User: The target is a DUF6673 domain-containing protein from Clostridia, and the binder is a 93-residue minibinder.

Target sequence: MMKDDLTIWHIHGLELPLDIEEADTVEKYEAALAQLEQDVPEDKSAGAAAYIRAYCKAFRTFYDTLFGEGTAEQIFSGIPDHARRYTAVYGEFLTFVAKQAAQSQAESMQLKKKYLPKGGRR

Starting binder: SRREREREIQRLLRQIRASDDPGDAIALALRIQEIVREARGAEPPDTRLVYSASFRDREGDRYTFTVILDRRPGGLGGLVLLTRERRLSPRRQ

Structure prediction before any mutation:
Amino acid sequence: MMKDDLTIWHIHGLELPLDIEEADTVEKYEAALAQLEQDVPEDKSAGAAAYIRAYCKAFRTFYDTLFGEGTAEQIFSGIPDHARRYTAVYGEFLTFVAKQAAQSQAESMQLKKKYLPKGGRR
Amino acid sequence: SRREREREIQRLLRQIRASDDPGDAIALALRIQEIVREARGAEPPDTRLVYSASFRDREGDRYTFTVILDRRPGGLGGLVLLTRERRLSPRRQ
């Protein structure tokens, strides 16, 4: 990749593209997040083991939805269903999206500065 | 209604602040994200709302969840940001 690494999520040796400035990508991302909200268990009443399995499965489905079937198997290769480990990977994903969103906002501000009338009202 | 949405968001933020498990906090943050996303069209133009809550897990790591509404076309309604601050030094025997 010769230019923008911010649209590639680097995780466990994988390179997973997700460009939040593309409309189809944003639509898929928002749908995947909505599904994740439905899938992540809200309580542990069925037991700790059942909770951990459902929690991890929800995230595997999330990544497979975003990046294609089989992606979660690669991300979590050699990693058991383990709530903190899955949370850590999601944290890395959110950091990736946040950095991209921040860069996109900065570029939008530079374009506005270049093409809009000088100065604001006081 | 907007008043009911704001009350529910504040209740969820209080629950995140009281959490000691990031998995539980993620579930709560995702619910806030859905409320914000569904309410996006009801907000005035150029609205940017920011909701944030922090907690510390049982390992001592601090998590901060931030949910942002950007009303502009193409903006992410309910963008979830997570910051983790590691407080523990490596201790291996």
């Amino acid at each position: 990749m010769m230019k923008d690494d911010l649209t590639i999520w680097h995780i466990h040796g994988l390179e997973l593209p997700l460009d939040i400035e593309e409309a189809d990508t944003v639509e898929k991302y928002e749908a995947a997040l909505a599904q994740l909200e439905q899938d992540v268990p809200e309580d542990k009443s069925a037991g700790a083991a059942a909770y951990i399995r459902a929690y991890c499965k929800a995230f595997r489905t999330f990544y497979d939805t975003l990046f294609g079937e089989g992606t979660a198997e690669q991300i979590f290769s050699g990693i058991p269903d383990h709530a903190r480990r899955y949370t850590a990977v999601y944290g890395e994903f959110l950091t990736f999206v946040a950095k991209q969103a921040a860069q996109s906002q900065a570029e939008s501000m530079q374009l506005k500065k270049k093409y809009l009338p000088k100065g604001g009202r006081r | 209604s907007r008043r009911e949405r704001e009350r529910e968001i504040q209740r969820l933020l209080r629950q995140i602040r009281a959490s000691d498990d990031p998995g539980d906090a993620i579930a709560l943050a995702l619910r806030i994200q859905e409320i914000v996303r569904e309410a996006r069209g009801a907000e005035p133009p150029d609205t940017r709302l920011v909701y944030s809550a922090s907690f510390r897990d049982r390992e001592g790591d601090r998590y901060t969840f931030t949910v942002i509404l950007d009303r502009r076309p193409g903006g992410l309604g309910g963008l979830v940001l997570l910051t983790r601050e590691r407080r523990l030094s490596p201790r291996r025997q």

What is the site like?

Reply: It is mostly helical, with nonpolar and aromatic target residues such as Leu36, Tyr90 and Leu94 alongside the charged Glu30, Glu37 and Arg84. The binder meets it mainly through its second helix, third strand and loops. All structures and changes in binding described here are predictions, not measurements.

User: With the starting binder as the baseline, what does G23V do?

Reply: Gly23, in the binder's second helix, only grazes the target's Tyr51, Tyr55 and Thr87. The edit is predicted to boost binding greatly. Valine nestles against both tyrosines and the target's Ala83 and Arg84, probably filling space that glycine leaves empty. This design becomes the baseline.

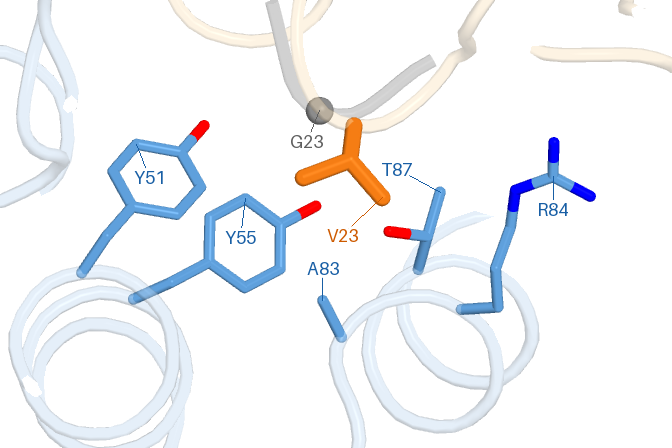
G23V, with the old residue in gray, the new in orange, and target residues Tyr51, Tyr55, Ala83, Arg84 and Thr87 in blue. The close-ups each come from a single predicted structure, whose polar contacts are dashed; the description keeps to bonds found in a majority of the models.

User: What about V23A at the same spot?

Reply: Val23 has those four target partners, and swapping it for alanine is predicted to diminish binding sharply. Alanine merely brushes the target's Tyr55 and Thr87, suggesting that one methyl group cannot fill the space. Valine stays.

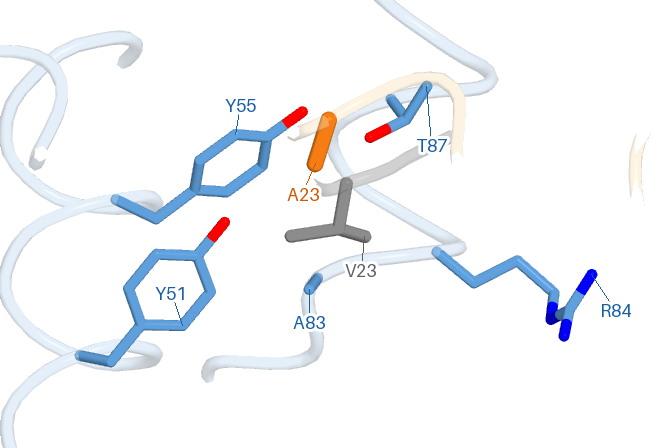
V23A among target residues Tyr51, Tyr55, Ala83, Arg84 and Thr87.

User: And D70T?

Reply: Asp70, on the binder's second strand, hydrogen-bonds to the target's Gln105. This edit is predicted to diminish binding. Threonine finds no lasting partner, so the lost bond may be the cost, and aspartate is kept.

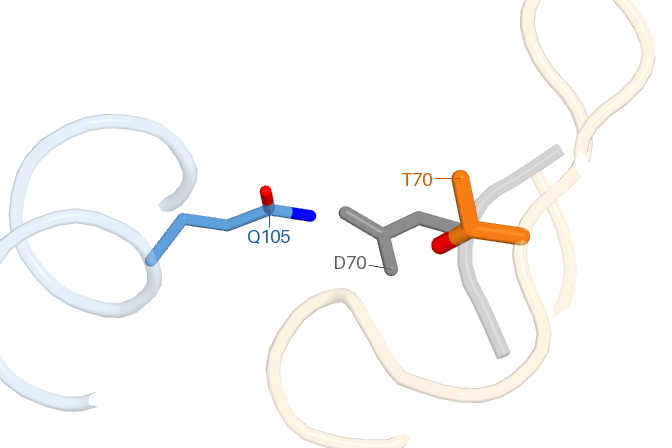
D70T beside the target's Gln105.

User: How does I26M fare?

Reply: Ile26, in the binder's second helix, rests against the target's Tyr55, Thr87 and Tyr90. Methionine is predicted to boost binding. It keeps the latter two contacts, while the binder's Arg31 and Gln33 gain hydrogen bonds to the target's Glu37. A flexible, unbranched side chain may let the helix settle more comfortably. Met26 joins the baseline.

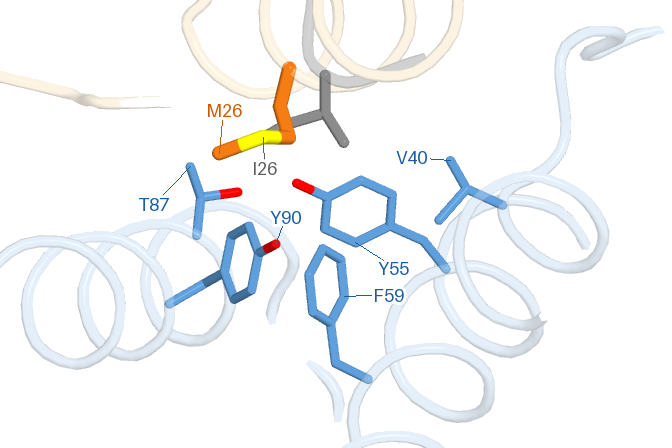
I26M with target residues Val40, Tyr55, Phe59, Thr87 and Tyr90.

User: What happens with D24P?

Reply: Asp24, in the same binder helix, forms a salt bridge with the target's Lys44. Predicted binding is about unchanged. Proline loses the bridge and only skims the target's Tyr51, though added packing by neighboring binder residues may compensate. The baseline stands.

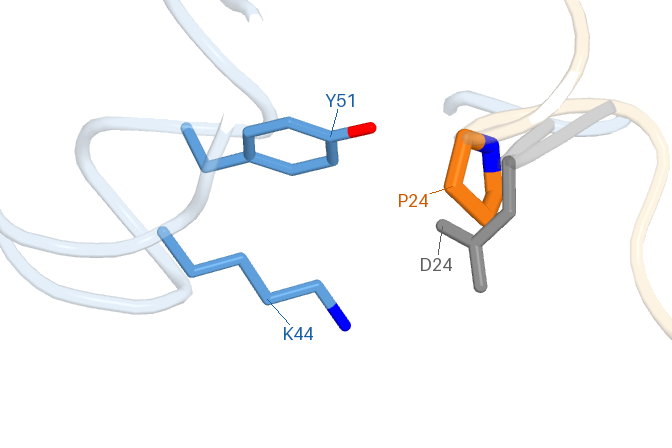
D24P near the target's Lys44 and Tyr51.

User: And A18R?

Reply: Ala18, in the binder's first helix, has no steady hold on the target. The edit is predicted to leave binding much the same. Arginine finds no partner either, probably because it lies outside the interface, and is not adopted.

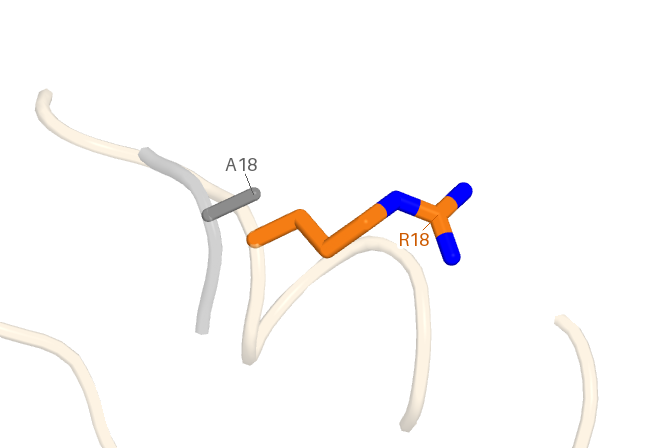
A18R, with no target residue close enough to draw.

User: What does L76Y do?

Reply: Leu76, in a binder loop, leans on the target's Ile20 and Tyr29. Binding is predicted to hold level. Tyrosine keeps both contacts and hydrogen-bonds to the Ile20 backbone, which may only replace a bond to water. Leucine remains.

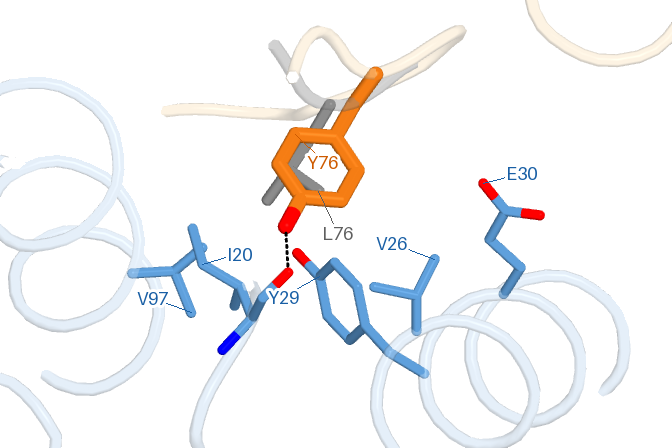
L76Y with target residues including Ile20 and Tyr29.

User: How about P73V?

Reply: Pro73, also in a binder loop, lightly touches the target's Gln105, Ser108 and Lys112. No real change in binding is predicted. Valine just grazes Gln105, so apparently little is gained or lost, and proline stays.

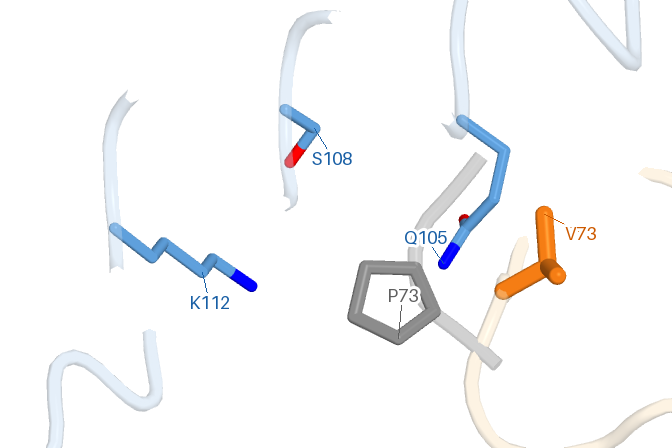
P73V near the target's Gln105, Ser108 and Lys112.

User: What about Q33N?

Reply: Gln33, in the binder's second helix, hydrogen-bonds to the target's Glu37. This design is predicted to bind about as well as the baseline. Asparagine's shorter amide makes the same bond, which likely explains the tie. Glutamine is retained.

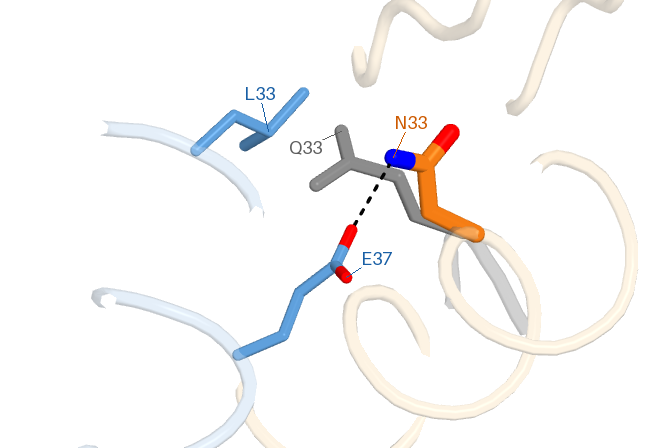
Q33N beside the target's Leu33 and Glu37.

User: And Q33W?

Reply: This replaces the same glutamine, with its bond to the target's Glu37, and is predicted to diminish binding greatly. Tryptophan lies against the target's Leu33 but loses that bond, and the binder's Glu34 loses its own to the target's Gln38. A bulky ring seems to suit this partly polar spot less than either amide, so Gln33 stays.

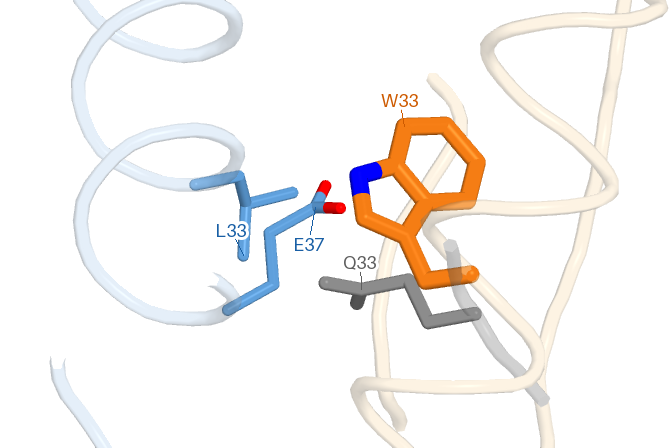
Q33W beside the target's Leu33 and Glu37.

User: How does E34D compare?

Reply: The binder's Glu34 presses against the target's Glu37, despite their like charges, and hydrogen-bonds to its Gln38. Shortening it is predicted to diminish binding. Aspartate remains close to Glu37 without bonding to Gln38, and the binder's Arg31 and Gln33 lose polar contacts too. It plausibly keeps the repulsion while giving up what offsets it. The edit is dropped.

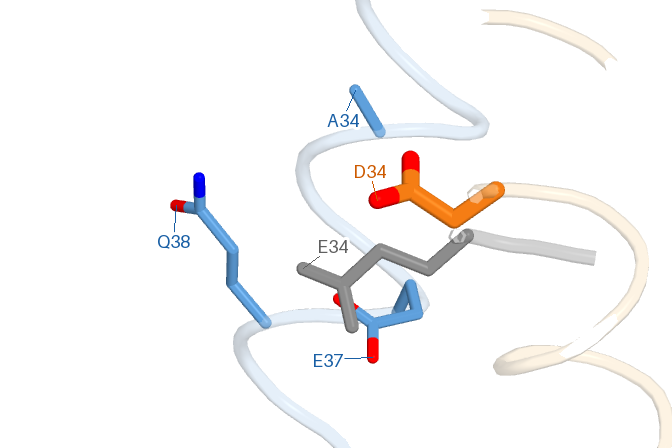
E34D with the target's Ala34, Glu37 and Gln38.

User: What does R40L do?

Reply: Arg40, farther along that binder helix, makes a salt bridge to the target's Glu30. Predicted binding hardly moves. Leucine has no stable target contact, suggesting that the bridge is worth little, as is common for charge pairs exposed to water. The baseline keeps arginine.

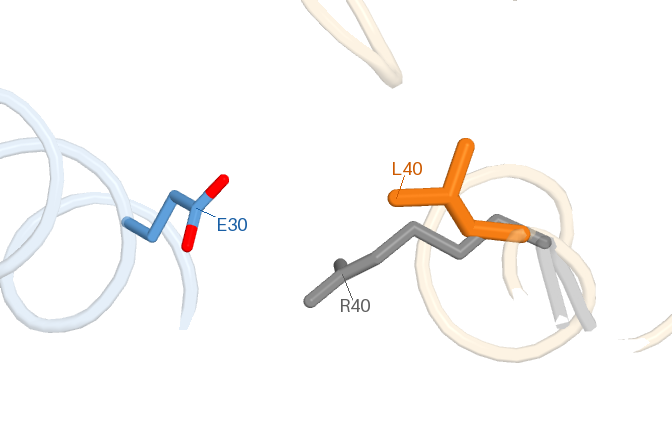
R40L near the target's Glu30.

User: And R84M?

Reply: The binder's own Arg84, on its third strand, makes no consistent contact with the target. Methionine here is predicted to boost binding greatly. It settles against the target's Thr87. Elsewhere, the binder's Arg37 gains a salt bridge to the target's Glu30, and the binder's Gly74 backbone bonds to the target's Gln105, while some other contacts go. An uncharged chain is probably easier to bury here, though the wider rearrangement may contribute. This design is the new baseline.

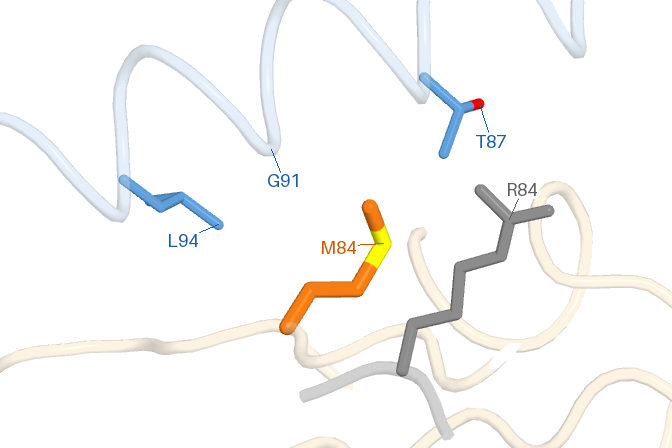
R84M, with the old binder laid onto the new pose, near the target's Thr87, Gly91 and Leu94.

User: What about P73Y?

Reply: In this baseline, the binder's Pro73 only skims the target's Lys112. The edit is predicted to make little difference to binding. Tyrosine lies against the target's Gln105 and Met109, but the binder's Gly74 loses its backbone bond, perhaps an even trade. Proline again stays.

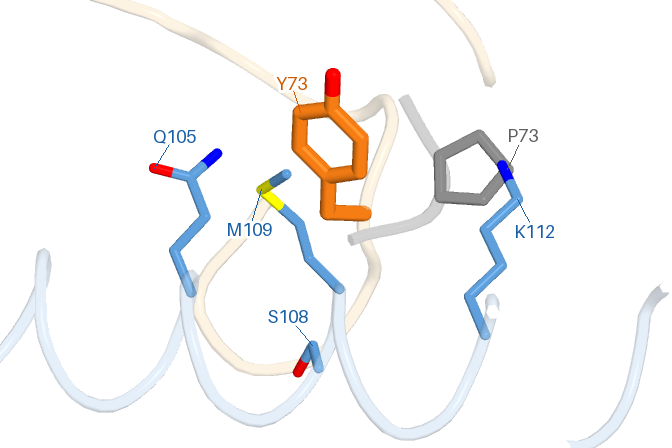
P73Y with the target's Gln105, Ser108, Met109 and Lys112.

User: How does E34R fare?

Reply: The binder's Glu34 still touches the target's Glu37 and bonds to its Gln38. Reversing the charge is predicted to leave binding about level. Arginine rests on Glu37 and, like aspartate, lacks the Gln38 bond, but it removes the repulsion, which may balance the loss. Glutamate remains.

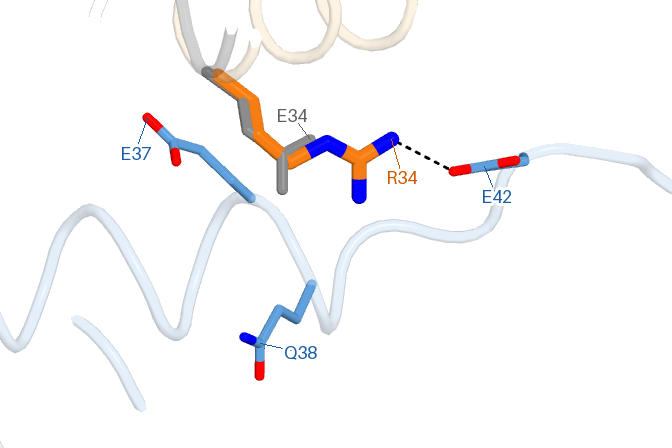
E34R with the target's Glu37, Gln38 and Glu42.

User: And D20W?

Reply: Asp20, in a binder loop, has only a glancing contact with the target's Arg84. Binding is predicted to stay similar. Tryptophan makes no lasting contact, so its large surface presumably goes unused, and it is not carried forward.

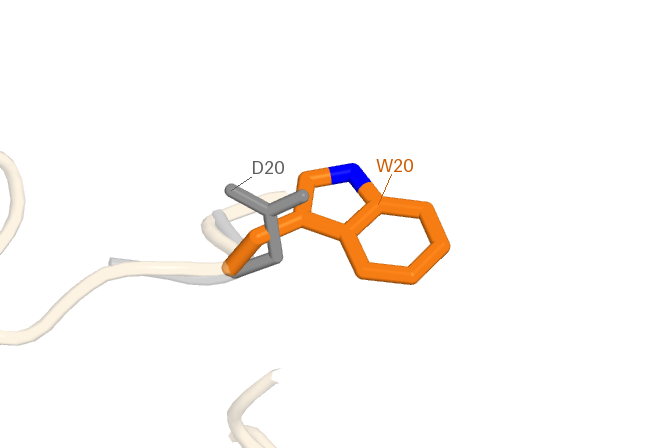
D20W, with no target residue close enough to draw.

User: What does D24Q do?

Reply: The binder's Asp24 still pairs with the target's Lys44. Glutamine is predicted neither to boost nor to diminish binding appreciably. It has no steady partner, which, together with the proline result, suggests that this salt bridge is dispensable. The baseline is unchanged.

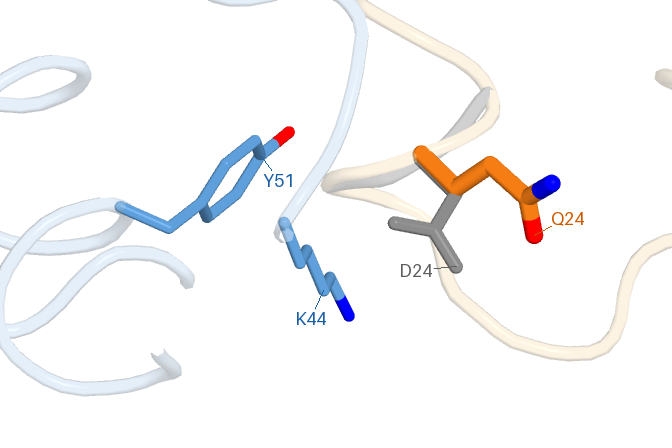
D24Q near the target's Lys44 and Tyr51.

User: Which design is best overall?

Reply: The one combining G23V, I26M and R84M, which is predicted to bind far better than the starting binder.

Its sequence is: SRREREREIQRLLRQIRASDDPVDAMALALRIQEIVREARGAEPPDTRLVYSASFRDREGDRYTFTVILDRRPGGLGGLVLLTMERRLSPRRQ

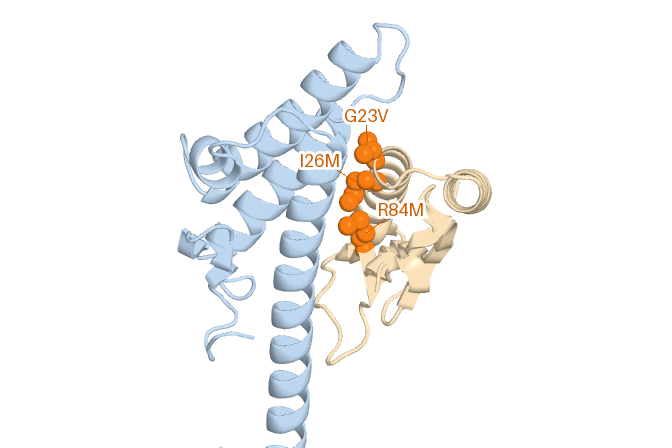
The final complex, with the target in pale blue, the binder in pale orange, and side chains that differ from the start as orange spheres.

User: So what does this target want from a binder?

Reply: The predictions favor well-fitted nonpolar side chains at three binder positions: valine at 23 against the target's Tyr55, Ala83 and Arg84, methionine at 26 against its Thr87 and Tyr90, and methionine at 84, also against Thr87. Among the binder's polar positions, they favor an amide at 33 facing the target's Glu37, a long side chain such as glutamate or arginine at 34, and aspartate over threonine at 70.

They are largely indifferent to the edits tried at binder positions 18, 20, 24, 40, 73 and 76, even those that remove a salt bridge. They argue against glycine or alanine at 23, tryptophan at 33, aspartate at 34 and arginine at 84.